# Designing a minibinder against a dihydroorotate dehydrogenase domain, edit by edit

The surface this binder covers is mostly greasy. Target loops and strands supply prolines, small residues and aliphatic side chains, and a helix start adds a tryptophan. Scattered among them are a few charged residues and exposed backbone groups that a polar side chain could reach.

The target is a dihydroorotate dehydrogenase catalytic domain-containing protein from a Chloroflexota bacterium, and the binder is a 91-residue helical minibinder. The structures and the direction of every binding change here are computed predictions, and no measurement has confirmed them.

Target sequence: MAFPIHHSAFIVHHLIELAPSHKIGLALNSPLIAGGGAFGFADEYAPLVDFSRFGAFITNPITLRPRSPADGPRVIPFPGGALIHTGLPNAGLSAVVRDCERKWAKMGCPVVIHVAATTPEEAAACAERLDRVEAVAGIEVGFRDDESLSDAESMLREMIQRARQPIIVSLPHARAAAFARMAERAGAQALTVTAPPRGTLRRGSDWVSGRLYGPSLLPSALSVVREIKKQTALPMIGAGGAHTKADVEAMLEAGASAVMVDSAVWVDAVGVSRLSATQTPTPDSASFL

Starting binder sequence: MSFIELAEELIEELAKGSDSEKIEELLEELREKAEKLNDENAENIVELFEDVVEERKEVIQSDDDSKDAAYYVKYDIVTVQFNNFAISRSS

Predicted starting complex, target first:
Amino acid sequence: MAFPIHHSAFIVHHLIELAPSHKIGLALNSPLIAGGGAFGFADEYAPLVDFSRFGAFITNPITLRPRSPADGPRVIPFPGGALIHTGLPNAGLSAVVRDCERKWAKMGCPVVIHVAATTPEEAAACAERLDRVEAVAGIEVGFRDDESLSDAESMLREMIQRARQPIIVSLPHARAAAFARMAERAGAQALTVTAPPRGTLRRGSDWVSGRLYGPSLLPSALSVVREIKKQTALPMIGAGGAHTKADVEAMLEAGASAVMVDSAVWVDAVGVSRLSATQTPTPDSASFL
Amino acid sequence: MSFIELAEELIEELAKGSDSEKIEELLEELREKAEKLNDENAENIVELFEDVVEERKEVIQSDDDSKDAAYYVKYDIVTVQFNNFAISRSS
Repeated sequence: MAFPIHHSAFIVHHLIELAPSHKIGLALNSPLIAGGGAFGFADEYAPLVDFSRFGAFITNPITLRPRSPADGPRVIPFPGGALIHTGLPNAGLSAVVRDCERKWAKMGCPVVIHVAATTPEEAAACAERLDRVEAVAGIEVGFRDDESLSDAESMLREMIQRARQPIIVSLPHARAAAFARMAERAGAQALTVTAPPRGTLRRGSDWVSGRLYGPSLLPSALSVVREIKKQTALPMIGAGGAHTKADVEAMLEAGASAVMVDSAVWVDAVGVSRLSATQTPTPDSASFL
Repeated sequence: MSFIELAEELIEELAKGSDSEKIEELLEELREKAEKLNDENAENIVELFEDVVEERKEVIQSDDDSKDAAYYVKYDIVTVQFNNFAISRSS
């Protein structure tokens, strides 16, 4: 124990670096990452979630131009989870930055912007817009499951060339290994393993396709994390179905450097920041003798 | 009406695009029910609904359709949170 002249709390022993070869880096004080499209763009959960206890916050997907929400029901529960079909509603990158930049500066943890670009030109424009935003500590890029590897690589290279922030690639679930190799080759600094898998459910007379969330995903997510660990030296964010402290520990043991929390916020928004086995120390002027 | 029944009605009336007086009335009744329950999770649900209703006011006053996205994200957040709250209390 060092001299606790100006504080009395626990010393944080687990500083996690997601961009160890990057000029700026991306250092986390906790292995927990709030993301996966579950937490909004800034402070939507702030009444309930203490983001200062997370290692990072990753926004919902943002596109260059505004997108409207999907019609009809956007959340379809099933045993063990939910299918989410939102249409990626967002105000467009410039408007989101304008509206949220000051909120990001006050989040209490590093903020990562999730960009959902569809062309290299859009990816370049998004990166250029984010390049000088000081409140943005990193960029996560996501791809459609059917995106060609060559187009994805072009988008990724355009972003790496133009943004000063480290780039994280959210791997399509069904093609995680191929995208992991492409991402590392192109210069990504970390991988999210993985984006939520797609699925389909019947709702009345309609078929609805969307992204799958919930604790039922954990076993397959662990399998993918273990497999990708064998193929890359990049830091990994383990994603999919982590709802308990034991689930978070399992992701770390599988080889993830950090663990994304998404659907767990829907079960216990107040408690979700406490899923880490390693807690950020609470400063306490009374208790350390 | 119970807290759960009020929340279900508020979700439905928001989805229908009902007038602001109806929405505000339901929100006030929901707040009162949450206070009587003395349940932190119920009060948290009310806070999320308050954020949705406040965002809705800005959408109604705006000529810019791109501002609808923030409203629908907040609406979806409270819908998911409430659904899990309702399930947990029926078990």

The starting design is the first template. It has no reliably predicted placement on the target, so its contacts can't be read. Each variant is compared with the current template and replaces it only if predicted to bind better.

## V73L

Q: What does V73L, on binder helix 4, do to binding?

A: It is predicted to weaken binding, so V73 stays. Leucine is slightly larger than valine and just as greasy. Neither version has a dependable placement on the target, so the contacts don't explain the result.

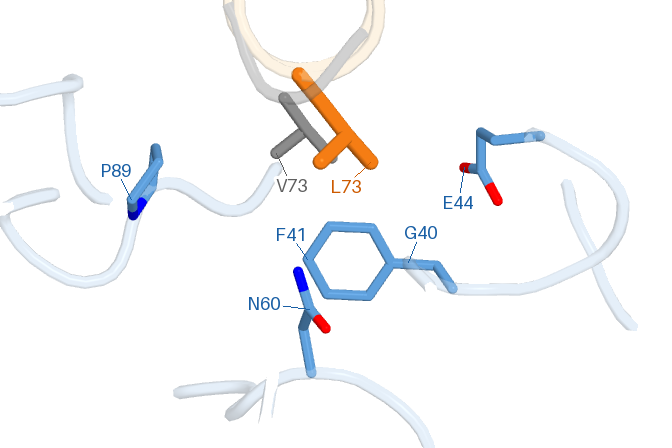
Close-up of V73L near target residues G40, F41, E44, N60 and P89, with the old side chain gray, the new one orange and the target blue. The close-ups each come from a single predicted structure, whose polar contacts are dashed; the text counts only contacts that most of the models share.

## V80Y and N84L

Q: Does pairing V80Y with N84L, one turn apart on binder helix 4, give this binder better affinity for the target than the template has?

A: No, poorer affinity is predicted, and the template is unchanged. The pair adds an aromatic ring at 80 and swaps a polar side chain for a greasy one at 84. Again there is no trustworthy pose before or after, so the cause stays open, as does each edit's share.

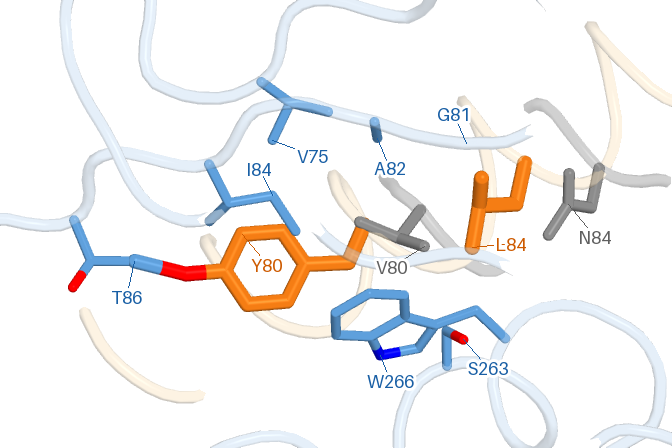
Close-up of V80Y and N84L near target residues V75, G81, A82, I84, T86, S263 and W266.

## Y72W

Q: What is the expected binding outcome of Y72W, on binder helix 4, relative to the template?

A: Likely much improved, and W72 is carried forward. Y72 had no readable contact, whereas W72 rests against the target's P69. Tryptophan offers a broader aromatic surface than tyrosine, which probably suits a proline. This is a single edit, so the predicted gain belongs to it.

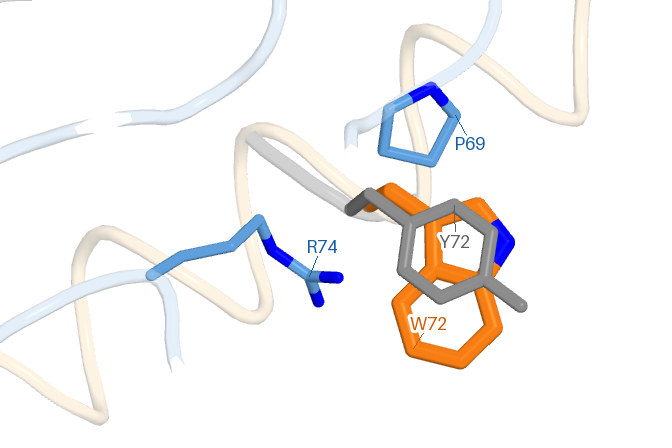
Close-up of Y72W near target residues P69 and R74.

## N41K and N83T

Q: What does combining N41K, on binder helix 3, with N83T, on helix 4, do to binding?

A: It is predicted to strengthen binding by a large margin, and both edits join the template. N41 had no lasting contact with the target. K41 hydrogen-bonds to the backbone of the target's V267 and lies against D268, where opposite charges probably help. N83 only grazed the target's V75, while T83 sits against P77. The two edits came together, so their shares can't be separated.

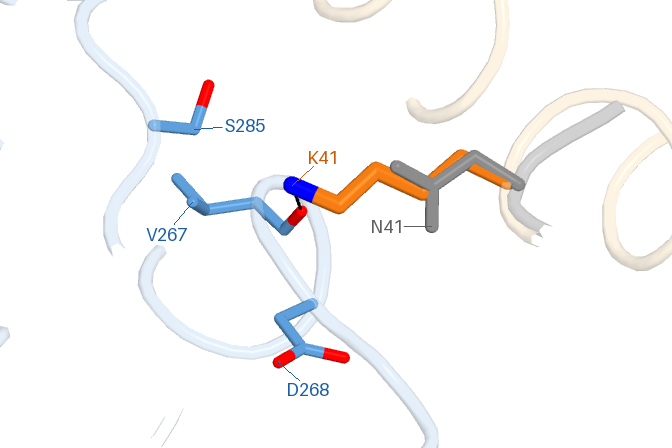
Close-up of N41K near target residues V267, D268 and S285.

## I77L and T79M

Q: Does the I77L and T79M variant, with both edits on binder helix 4, have better affinity for the target than the template?

A: No, much poorer affinity is predicted, and the template keeps I77 and T79. I77 touches the target's E44 and Y45; L77 keeps Y45 but trades E44 for W266. Residue 79 makes only slight contact with V75 either way. Elsewhere, K41 loses its hydrogen bond to the V267 backbone, and the binder's L48 loses Y45. The damage may therefore come from a shifted interface, though neither edit can be singled out.

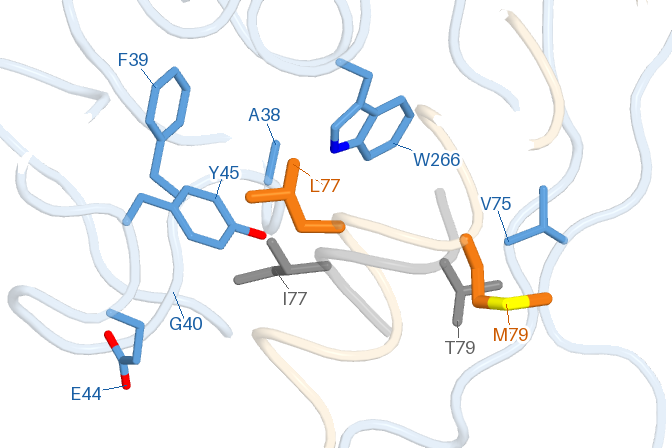
Close-up of I77L and T79M near target residues A38, F39, G40, E44, Y45, V75 and W266.

## E47Q and D76E

Q: What is the expected binding outcome of E47Q, on binder helix 3, together with D76E, on helix 4?

A: Likely much impaired relative to the template, so E47 and D76 remain. Q47 gains a firmer contact with the target's P47. D76, however, forms a salt bridge with R74, and E76 loses it despite carrying the same charge. The longer side chain probably places that charge less well. The binder's Q81 also loses its hydrogen bond to the W266 backbone, and the pairing leaves the blame unassigned.

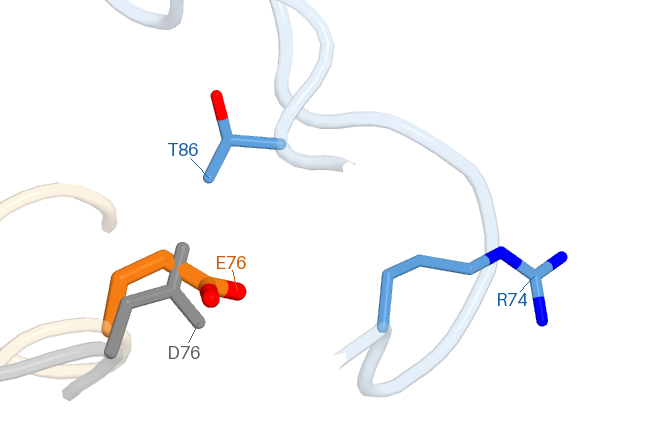
Close-up of D76E near target residues R74 and T86.

## V80W

Q: What does V80W, on binder helix 4, do to binding?

A: It is predicted to weaken binding strongly, and V80 stays. V80 lies against the target's V75 and W266. W80 keeps both and adds I84, so the contact list alone doesn't account for the loss. One possible reason is size: a much bulkier side chain may strain a spot that valine already fills.

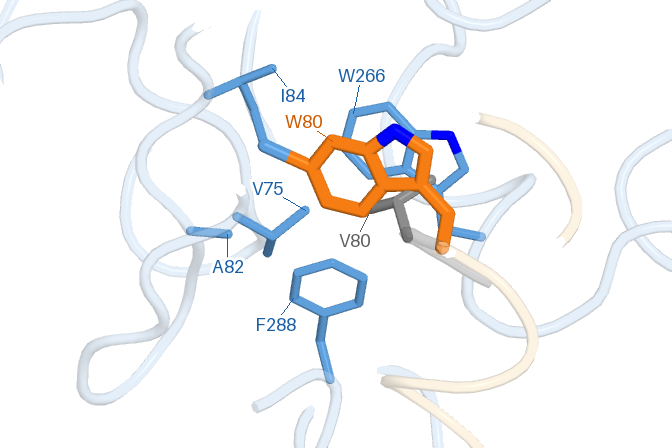
Close-up of V80W near target residues V75, A82, I84, W266 and F288.

## E47D and L48V

Q: Does changing two neighbors on binder helix 3, with E47D and L48V, improve affinity for the target over the template?

A: No, far poorer affinity is predicted, and neither edit is kept. In the template, the binder's L48 nestles against the target's Y45 and L48, while E47 lightly meets P47 and L48. The variant has no reliable placement, so none of these contacts can be seen in it. Both new side chains are smaller, which may leave less to hold on with, but the pair can't be split.

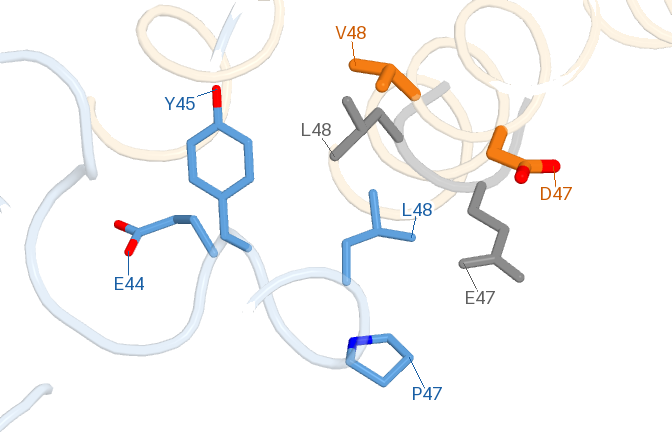
Close-up of E47D and L48V near target residues E44, Y45, P47 and L48.

## L48I and I87L

Q: What is the expected binding outcome of L48I, on binder helix 3, combined with I87L, on helix 4?

A: Likely much impaired relative to the template, which stays as it was. I48 still meets the target's L48 but loses Y45. L87 keeps the contact with P77 that I87 had. Q81 of the binder gives up its hydrogen bond to the W266 backbone and leans on Y45 instead. Isoleucine is as greasy as leucine, so side-chain shape may matter at 48, though the edits were tested together.

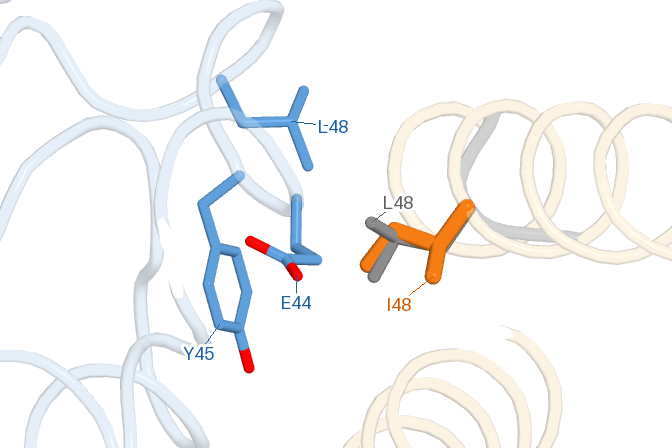
Close-up of L48I near target residues E44, Y45 and L48.

## A69T

Q: What does A69T, at the start of the contacting stretch of binder helix 4, do to binding?

A: Nothing notable; binding is predicted to hold steady, and A69 stays in the template. A69 touches the target's P89 and N90. T69 keeps both and adds A91, while the binder's S66 loses its own contact with A91. That even trade probably explains the flat result.

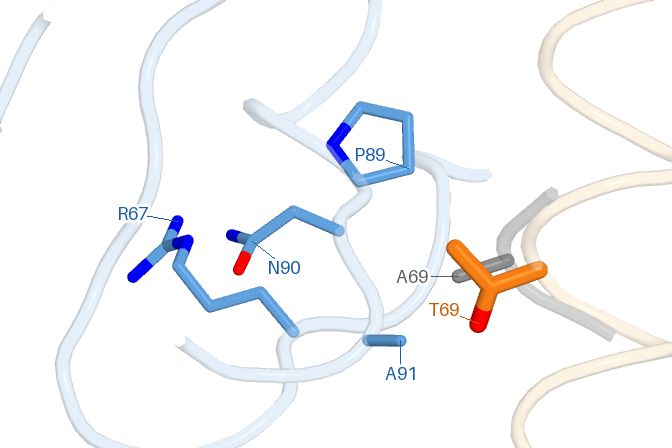
Close-up of A69T near target residues R67, P89, N90 and A91.

## I87V

Q: Does I87V, near the far end of binder helix 4, give better affinity for the target than the template has?

A: No, about equal affinity is predicted, and I87 is retained. Both side chains rest against the target's P77. Valine is slightly smaller but still greasy, which is probably enough here.

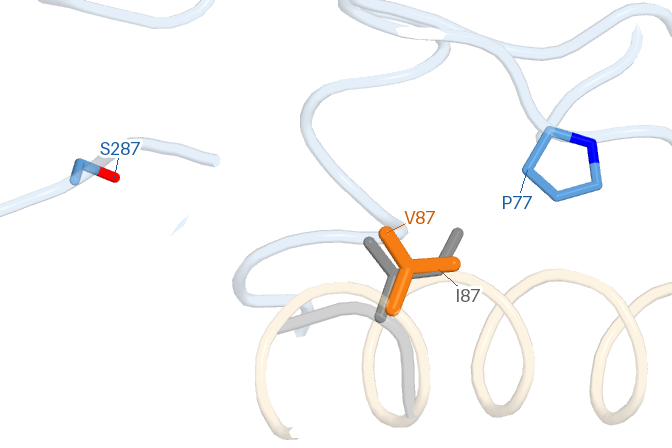
Close-up of I87V near target residues P77 and S287.

## L48K and T83D

Q: What is the expected binding outcome of L48K, on binder helix 3, with T83D, on helix 4?

A: Likely much impaired relative to the template, so L48 and T83 stay. L48 contacts the target's Y45 and L48, and T83 contacts P77. The variant has no dependable pose to show what replaces them. Both edits put a charge where the template has a mostly greasy contact, a probable reason for the loss, but their effects aren't separated.

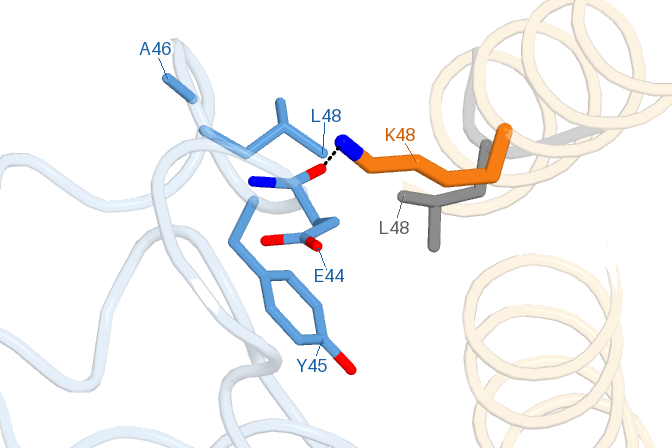
Close-up of L48K near target residues E44, Y45, A46 and L48.

## L48A and I87M

Q: What does L48A, on binder helix 3, do to binding when joined by I87M, on helix 4?

A: The pair is predicted to weaken binding severely, and the template is unchanged. Alanine removes most of the side chain that meets the target's Y45 and L48, which probably hurts. I87M swaps one greasy side chain for a more flexible one beside P77. No reliable placement emerges, so the role of M87 is unclear.

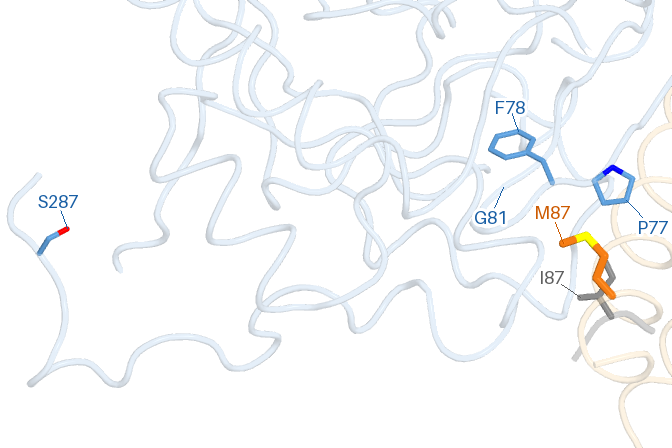
Close-up of I87M near target residues P77, F78, G81 and S287.

## N44D and I77Y

Q: Does combining N44D, on binder helix 3, with I77Y, on helix 4, improve affinity for the target over the template?

A: No, much poorer affinity is predicted, and N44 and I77 stay. N44 touches the target's L48, and I77 sits against E44 and Y45. D44 brings a negative charge to a greasy neighbor, and Y77 brings a bulkier ring. Either could be at fault, and the variant has no trustworthy pose to decide between them.

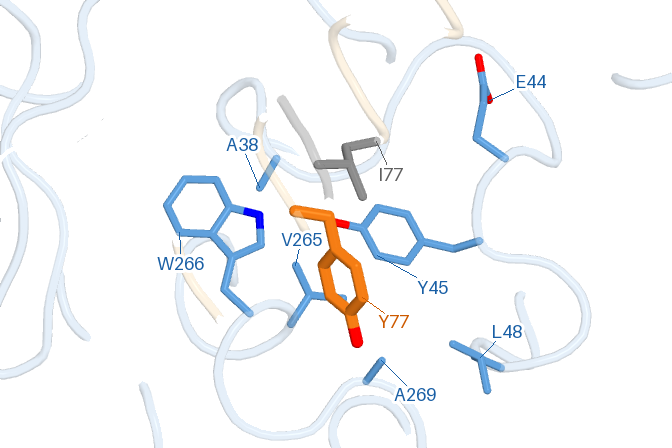
Close-up of I77Y near target residues A38, E44, Y45, L48, V265, W266 and A269.

## E47I and N84F

Q: What is the expected binding outcome of E47I, on binder helix 3, together with N84F, on helix 4?

A: Likely improved relative to the template, and both edits are carried forward. E47 only brushed the target's P47 and L48, whereas I47 sits firmly against them. N84 hydrogen-bonded to the W266 backbone and touched W266, V267 and F288. F84 gives up that bond and F288, but keeps W266 and V267 and adds G81 and A82. Greasy side chains probably suit these neighbors better, though the gain can't be divided between the edits.

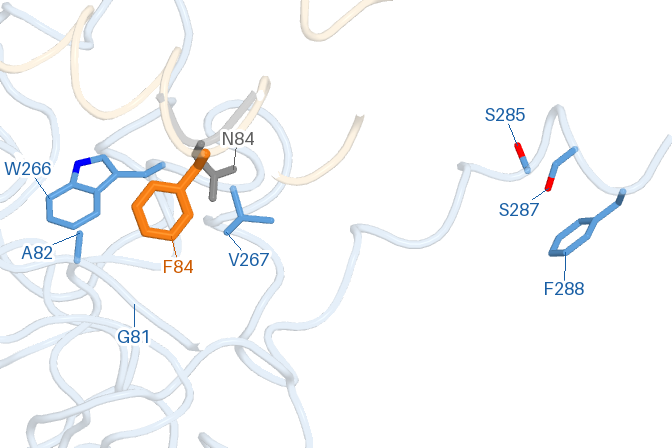
Close-up of N84F near target residues G81, A82, W266, V267, S285, S287 and F288.

## The best design

The last variant is the overall best. It carries N41K, E47I, Y72W, N83T and N84F, and is predicted to bind far better than the starting design, with a confidently modelled interface.

Final binder sequence: MSFIELAEELIEELAKGSDSEKIEELLEELREKAEKLNDEKAENIVILFEDVVEERKEVIQSDDDSKDAAYWVKYDIVTVQFTFFAISRSS

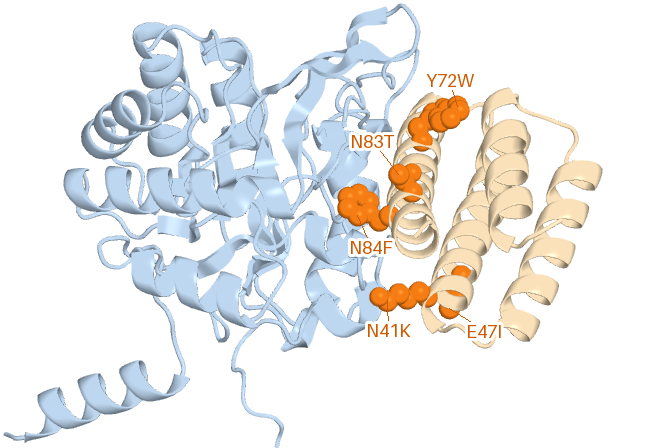
The whole final complex, with the target pale blue, the binder pale orange and the side chains that differ from the start shown as orange spheres.

## What this target wants from a binder

The predictions favor two binder helices with a greasy core and a few well-placed polar contacts.

On helix 3, leucine at 48 meets the target's Y45 and L48. Valine, isoleucine, lysine and alanine all did worse there, though always alongside another edit. Isoleucine at 47 fits the target's P47 and L48, and lysine at 41 suits the V267 backbone and D268; both arrived in winning pairs.

On helix 4, the clearest single gain is tryptophan at 72, against P69. Valine is favored at 80, where tryptophan alone was harmful, and at 73, where leucine was. Isoleucine at 77 outdid leucine and tyrosine, but only in paired tests. Phenylalanine at 84 covers G81, A82, W266 and V267. Positions 69 and 87 tolerate small changes: threonine for alanine, and valine for isoleucine.

Polar contacts need precision. Aspartate at 76 pairs with R74, and the longer glutamate lost that bridge in a losing pair. Q81, never varied, hydrogen-bonds to Y45 and to the backbone of V265 and W266 in the final model, so it seems worth keeping.

The predictions advise against extra bulk at 80, and more tentatively against charge at 48 and 83 or a shortened side chain at 48.